Q: What surface of the target does the binder cover?

A: The target is an Hpt domain-containing protein from Oceanospirillaceae. The binder, a nanobody, covers a helical face where leucine, valine and methionine side chains lie among charged and polar ones. All structures and outcomes here are computed, with each effect coming from a comparison of predicted interfaces rather than from measurement.

Q: These are the starting sequences, each numbered sequentially rather than by an antibody scheme.

Target: MKLQDHFDSESLDILRDVMDDEFDDLITLFVNDSESRLPKMNAAWVQQDVAGLGNLSHSFKGASGNVCAAALSHCNKELEDFLRDKEADDVDWTEARQLLAAINQEFAAVKECIQRHFH

Starting binder: DVQLVESGGGLVQPGGSLRLSCAASGRIFSVTVMGWFRQAPGKEREFVVAISRRGKTDDAVSLEGRFTISRDNAKNTVYLQINSLRPEDTAVYYCASLIGPLLDGVRDEGYYDYWGQGTLVTVSS

Here is the predicted structure of the unmutated complex.
């Protein structure tokens, strides 16, 4: 598993310098927050809640970017863009599920990458 | 879990001052940006000011420097000092936090994942 496939490694080096001894606390907060967010995204998909799912993907995109998880941020941007300006009846919910699955897969990869490279 | 609790709202006369507090739970305080938003009756919620963990600030230009954010790391608390109050400052004021150390994107309320319940500030006319 390569760090560069999931993280912007140059930005990550800068983040480590900025955060110093608080870096691990930031990463722990991000992982815990992400783990609580994904069930909410799944529930929003089940309920066809376009606004809720869009808001969750928007904030997840932001949080992922702030910890330099560039691939995860991109996956959330794709779901956000897919949902933008749509009503529930206009959404292809099979494609929304595929985009949500990509987010889940990338987060799992991010966690493994953290385990292998951040310790 | 992350919890944010605002306090200090109330009724104040024009030209007066008020200090709002936001107590943050857990370790969130040391690794997040803290911000204040407000929502006046019938209006959308708007950005007021934010402070990074190291004390750097970003404030809305339209508020003309009347709003000052500060932080007390020992108490895990941020403060909003509001001076020269005007009737148009009447609003519910919300404390919020954003995961990350820098002020990039802090004006976008959609990036804030944790919000307090709000505290009402009423400026008499």
């Amino acid at each position: 598993m390569k760090l560069q496939d999931h993280f912007d490694s140059e930005s990550l080096d800068i983040l480590r310098d900025v955060m110093d001894d608080e870096f691990d606390d930031l990463i722990t907060l991000f992982v815990n927050d992400s783990e609580s967010r994904l069930p909410k995204m799944n529930a929003a998909w089940v309920q066809q809640d376009v606004a809720g799912l869009g808001n969750l993907s928007h904030s997840f995109k932001g949080a992922s970017g702030n910890v330099c998880a560039a691939a995860l941020s991109h996956c959330n941007k794709e779901l956000e863009d897919f949902l933008r300006d749509k009503e529930a009846d206009d959404v292809d919910w099979t494609e929304a599920r595929q985009l949500l699955a990509a987010i889940n897969q990338e987060f799992a990869a991010v966690k493994e990458c953290i385990q292998r490279h951040f310790h | 879990d992350v919890q944010l609790v605002e306090s200090g709202g109330g009724l104040v006369q024009p030209g007066g001052s008020l200090r709002l507090s936001c107590a943050a739970s857990g370790r969130i305080f040391s690794v997040t940006v803290m911000g204040w938003f407000r929502q006046a009756p019938g209006k959308e919620r708007e950005f007021v000011v934010a402070i990074s963990r190291r004390g750097k600030t970003d404030d809305a230009v339209s508020l003309e420097g009347r709003f000052t954010i500060s932080r007390d790391n020992a108490k895990n608390t941020v403060y909003l000092q509001i001076n020269s109050l005007r009737p148009e400052d009447t609003a519910v004021y919300y404390c919020a936090s954003l995961i990350g150390p820098l002020l990039d994107g802090v004006r976008d309320e959609g990036y804030y994942d944790y919000w307090g319940q709000g505290t009402l500030v009423t400026v008499s006319s």

Each round alters the template, meaning the best design so far. What does Leu98Tyr do in the binder's CDR3?

A: Leu98 only grazes the target's Asn66, and the substitution gives a predicted loss. Tyrosine does pack against Asn66, and binder Ile99 gains contact with target Leu26, but binder Val31 loses target Asp25. The larger ring may shift the loops unfavorably, though the contacts don't settle the cause.

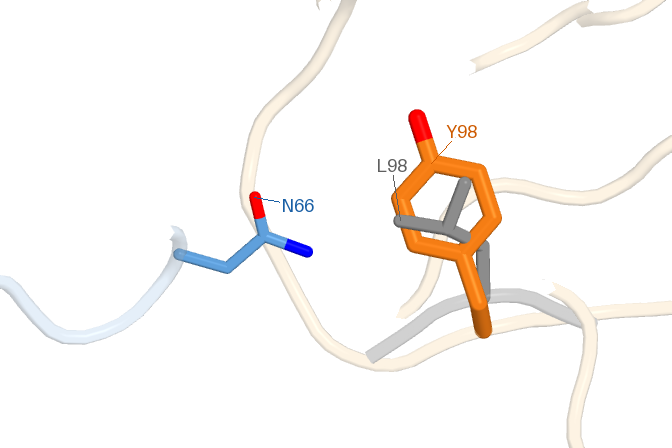
Leu98Tyr beside target Asn66, with the old side chain in gray, the new one in orange and target residues in blue. Here and below, any dashes link polar atoms that lie close in one sampled model; some don't hold up in repeat predictions, and the text doesn't count them.

Q: And Ile99Asn, next along the loop?

A: Ile99 rests against the target's Leu29 and Asp33, and its backbone hydrogen-bonds to Asn66. The predicted effect is strongly negative. Asparagine keeps the backbone bond and Leu29 but loses Asp33, while binder Val31 loses target Asp25 and Leu26. A polar amide is probably a poor replacement for isoleucine's hydrophobic bulk here.

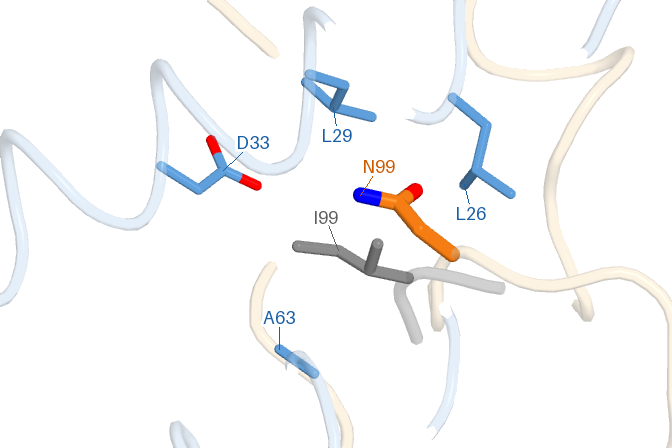
Ile99Asn with target Leu26, Leu29, Asp33 and Ala63.

Q: What about Tyr111Ser, also in CDR3?

A: Tyr111 lies against the target's His58, Lys61 and Gly62. The modelled interaction gets weaker. Serine just brushes His58, so the likely cost in this template is the surface that the ring covers.

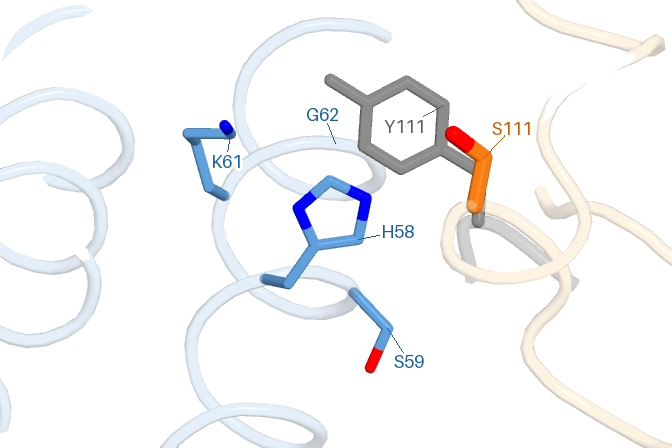
Tyr111Ser with target His58, Ser59, Lys61 and Gly62.

Q: How does Val31Phe fare in CDR1?

A: Val31 nestles among the target's Met19, Asp25, Leu26 and Leu29. The result is a large predicted loss. The model cannot place this variant with confidence, so its contacts are unknown. The ring may simply be too big for the space.

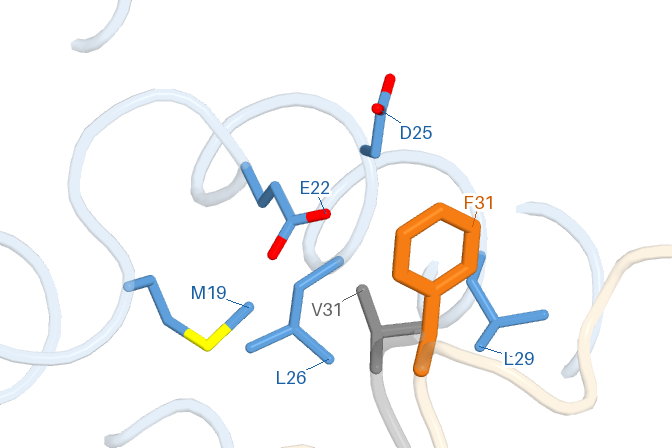
Val31Phe with target Met19, Glu22, Asp25, Leu26 and Leu29.

Q: What happens with Tyr111Asn?

A: This again replaces the ring lying on the target's His58, Lys61 and Gly62, and the predicted effect is negative. Asparagine makes only glancing contact with His58 and Gly62. Like serine, it seems too small to cover the patch.

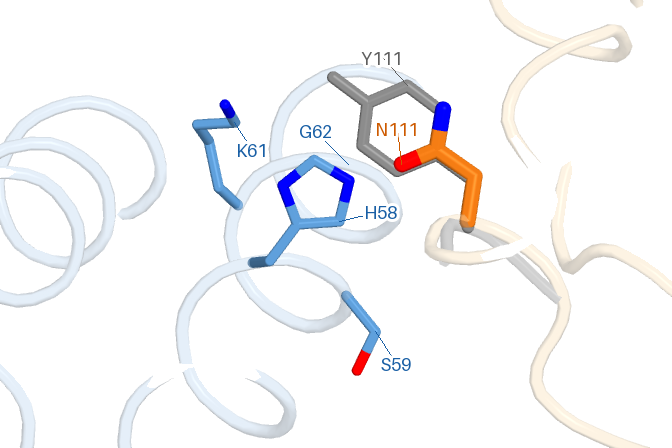
Tyr111Asn with target His58, Ser59, Lys61 and Gly62.

Q: And Asp113Asn in CDR3?

A: Asp113 forms a salt bridge with the target's Arg37 and a hydrogen bond with Ser59, but also sits near the like charge of target Asp33. The modelled interaction gets stronger, and this design becomes the template. Asparagine only lightly touches Asp33, Arg37, Ser59 and Ala63. Removing the repulsion apparently outweighs giving up both bonds, so a salt bridge has to be judged together with the other charges around it.

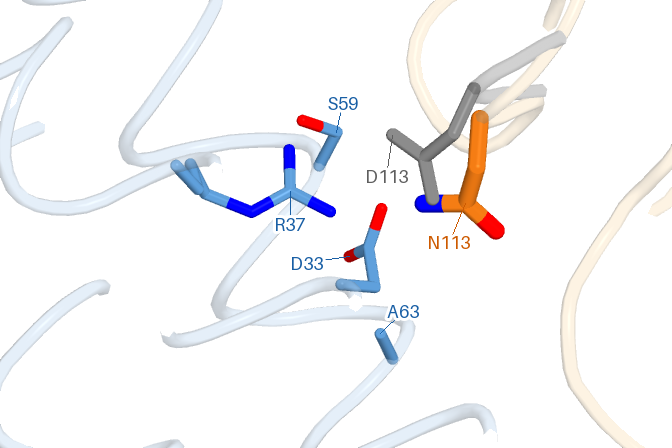
Asp113Asn with target Asp33, Arg37, Ser59 and Ala63.

Q: What comes of pairing Val31Ile with Arg53Leu?

A: Val31 contacts the target's Met19, Asp25, Leu26 and Leu29. Arg53, in CDR2, hydrogen-bonds to the backbone of target Val18, leans on Met19 and forms a salt bridge with Glu22. Together the substitutions bring a large predicted loss. Isoleucine trades Leu26 for Glu22, and leucine retains only Met19. Either the altered fit or the missing polar bonds could be responsible.

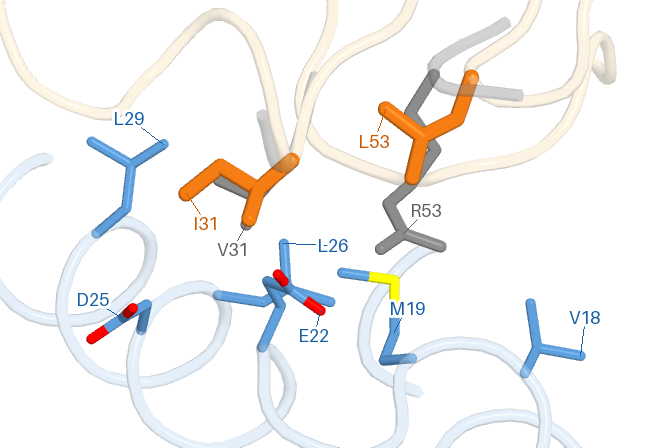
Val31Ile and Arg53Leu with target Val18, Met19, Glu22, Asp25, Leu26 and Leu29.

Q: And Ile99Val with Asp108Glu, both in CDR3?

A: Ile99 packs against the target's Leu29 and Asp33, while Asp108 hydrogen-bonds to target His58. The modelled interaction gets much weaker. Glutamate preserves the His58 bond, and valine keeps Leu29 and the backbone bond to Asn66 but loses Asp33. Binder Val31 also swaps target Asp25 for Glu22, and binder Pro101 loses target Val18. The packing seems to loosen, but this round cannot separate the two substitutions.

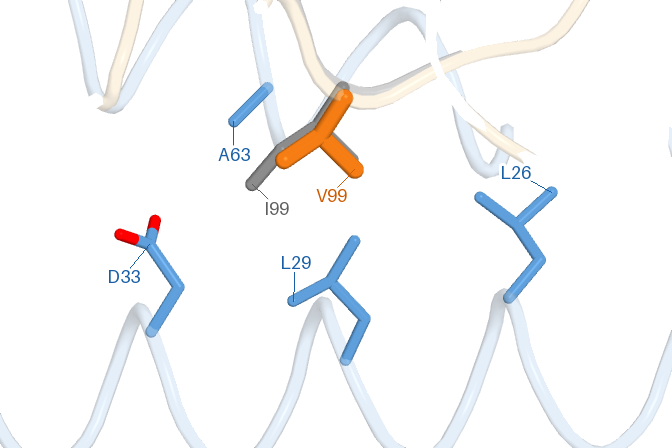
Ile99Val with target Leu26, Leu29, Asp33 and Ala63.

Q: What do Ser30Lys and Val31Tyr do together in CDR1?

A: Ser30 hardly meets the target's Glu22, and Val31 sits among Met19, Asp25, Leu26 and Leu29. The predicted effect is strongly negative. Lysine makes a salt bridge with Glu22, and tyrosine touches Glu22 and hydrogen-bonds to Asp25, but it leaves all three hydrophobic partners. Binder Arg27 loses its salt bridge to target Asp25, while binder Asp108 adds packing against target His58. The new contacts probably fail to repay the lost ones, though neither substitution can be blamed alone.

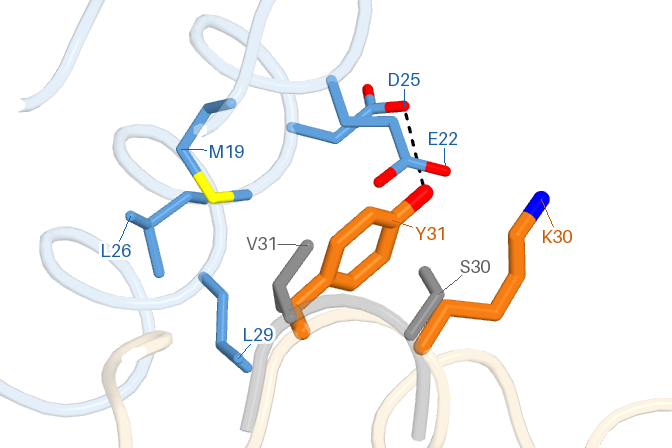
Ser30Lys and Val31Tyr with target Met19, Glu22, Asp25, Leu26 and Leu29.

Q: What does Ile99Val do by itself?

A: It takes one carbon from the side chain that meets the target's Leu29 and Asp33. A large predicted loss follows. Valine holds Leu29 and the backbone bond to Asn66 but, like asparagine, misses Asp33. Being hydrophobic appears insufficient without isoleucine's reach. This substitution could account for the earlier paired loss, leaving the effect of Asp108Glu unknown.

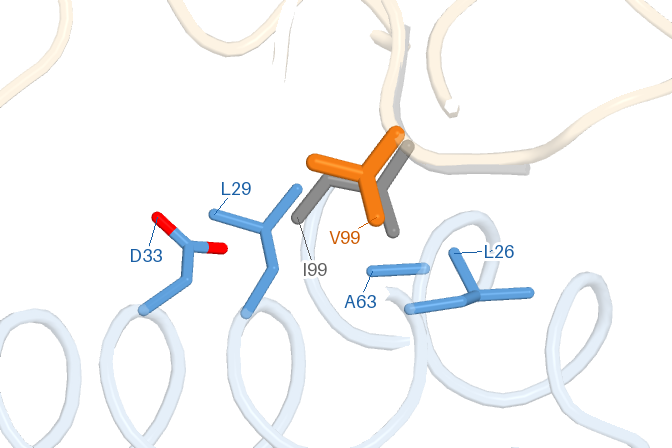
Ile99Val with target Leu26, Leu29, Asp33 and Ala63.

Q: How about Arg53Lys with Pro101Gly?

A: Arg53 engages the target's Val18 backbone, Met19 and Glu22, while Pro101 in CDR3 rests on target Leu15, Val18 and Met19. The modelled interaction weakens. Lysine keeps Met19 and the Glu22 salt bridge but drops the backbone bond, and glycine merely skims Met19. Lost hydrophobic packing, a more flexible loop and the missing bond are all plausible contributors.

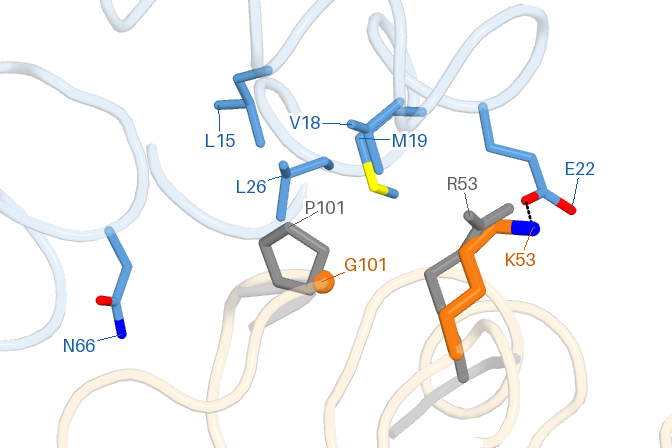
Arg53Lys and Pro101Gly with target Leu15, Val18, Met19, Glu22, Leu26 and Asn66.

Q: And Tyr111Gly?

A: This removes the whole side chain from the target's His58, Lys61 and Gly62, and gives a predicted loss. Only faint contact with His58 remains, again suggesting that the ring's coverage helps this template.

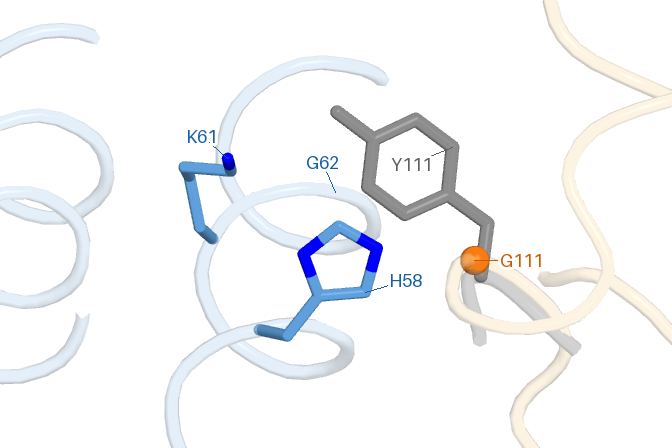
Tyr111Gly with target His58, Lys61 and Gly62.

Q: What is the effect of Val31Met?

A: Valine's partners are still the target's Met19, Asp25, Leu26 and Leu29. The predicted effect is negative. Methionine keeps the last three but loses Met19. Its flexibility may make it less disruptive than phenylalanine, yet the site seems to prefer valine's compact shape.

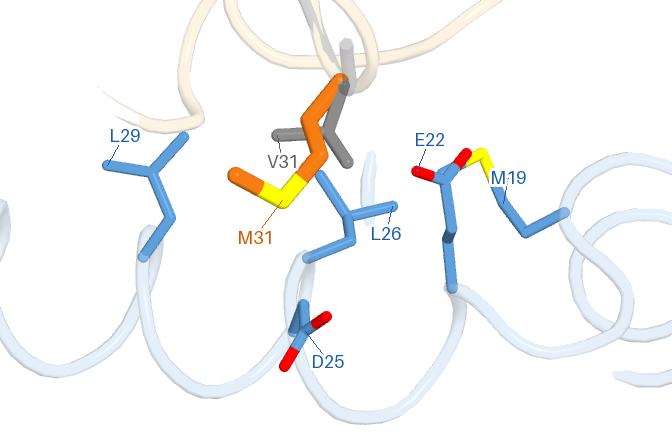
Val31Met with target Met19, Glu22, Asp25, Leu26 and Leu29.

Q: What about Leu102Phe in CDR3?

A: Leu102 has no consistent contact with the target. The substitution yields a predicted gain and is carried into the template. Phenylalanine packs against target Val18, probably extending the hydrophobic patch that the binder's neighboring Pro101 already covers.

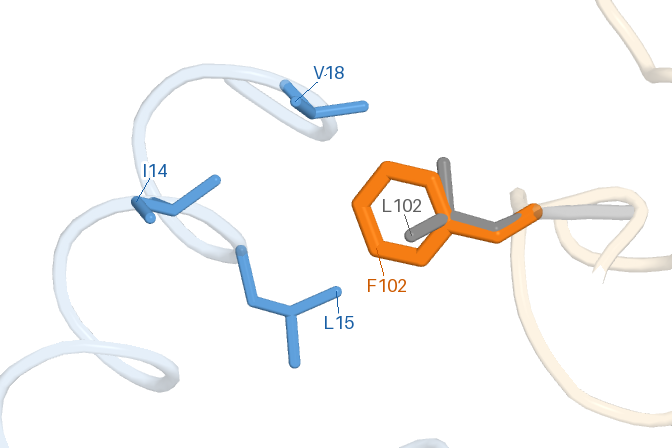
Leu102Phe with target Ile14, Leu15 and Val18.

Q: And the charge reversal Arg107Asp?

A: Arg107, in CDR3, also makes no regular contact with the target. The modelled interaction is essentially unchanged, so the template keeps arginine. Aspartate finds no partner either, which likely explains why the charge matters so little.

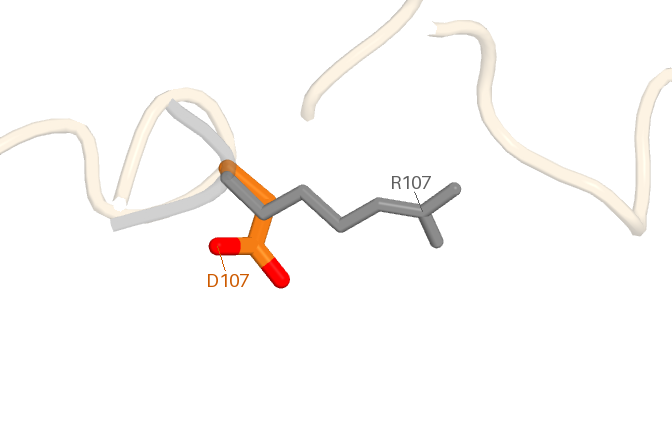
Arg107Asp, with no target residue close enough to be drawn.

Q: What follows from Asp104Ser with Asn113Gln?

A: Asp104, in CDR3, has no lasting target contact, and Asn113 only brushes the target's Asp33, Arg37, Ser59 and Ala63. The predicted effect is positive, and both substitutions enter the template. Serine stays out of contact, while glutamine packs against Asp33 and Ala63 and hydrogen-bonds to the backbone of Ser59. A longer neutral side chain plausibly reaches these partners without restoring the repulsion. However, removing the charge at binder position 104 may also contribute, so the credit belongs to the pair.

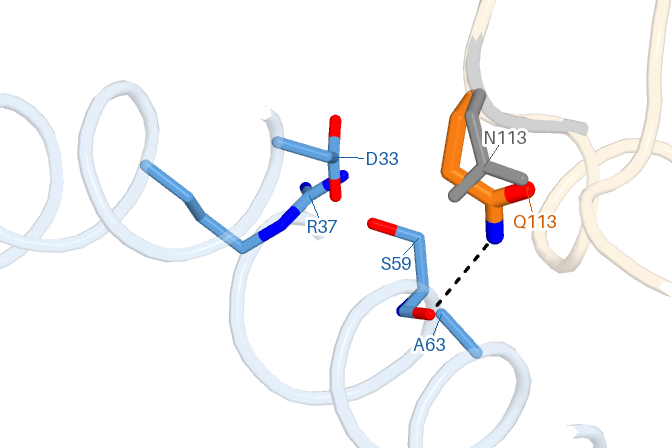
Asn113Gln with target Asp33, Arg37, Ser59 and Ala63.

Q: What does Tyr111Ser do in this template?

A: Tyr111 still lies on the target's His58, Lys61 and Gly62. This time the predicted effect is about neutral, and the template keeps tyrosine. Serine again just brushes His58, so its contacts don't explain the difference from the earlier loss. The changes accumulated elsewhere in CDR3 may make the ring less necessary.

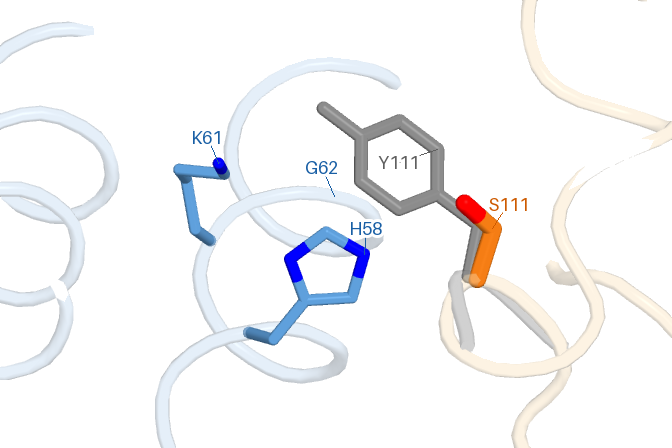
Tyr111Ser with target His58, Lys61 and Gly62.

Q: Which design is best overall?

A: It is the template carrying Leu102Phe, Asp104Ser and Asp113Gln, the last reached by way of asparagine. It shows a large predicted gain over the start, and its interface is modelled with confidence.

Final binder: DVQLVESGGGLVQPGGSLRLSCAASGRIFSVTVMGWFRQAPGKEREFVVAISRRGKTDDAVSLEGRFTISRDNAKNTVYLQINSLRPEDTAVYYCASLIGPFLSGVRDEGYYQYWGQGTLVTVSS

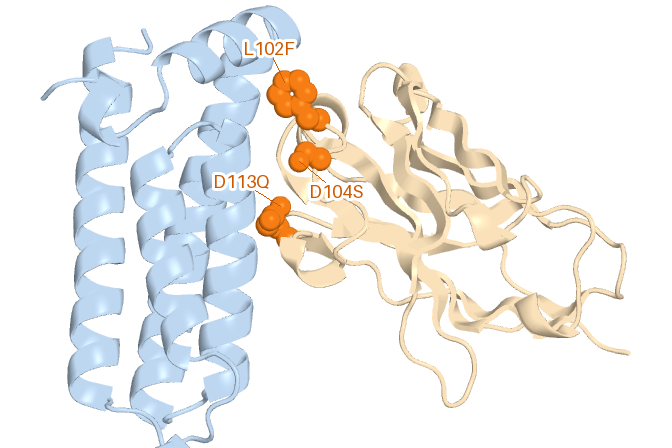
The whole final complex, with the target in pale blue, the binder in pale orange and side chains that differ from the start as orange spheres.

Q: So what does this target want from a binder?

A: The predictions favor closely fitted hydrophobic side chains over the target's Leu15, Val18, Met19, Leu26 and Leu29. In the binder, that means a compact valine at 31, isoleucine's full reach at 99, and phenylalanine at 102 beside Pro101. At binder position 113 they favor a neutral amide near target Asp33, with glutamine in the best design. Tyrosine at 111 helps in earlier templates but appears dispensable in the final one.

The best design also keeps polar links from binder Arg27 to target Asp25, Arg53 to Glu22 and the Val18 backbone, Asp108 to His58, and Tyr114 to Asp33, although no round isolates their value.

The predictions disfavor larger side chains at binder position 31, shorter or polar ones at 99, tyrosine at 98, and a negative charge at 113. They also argue against giving up fitted hydrophobic packing in exchange for new polar contacts.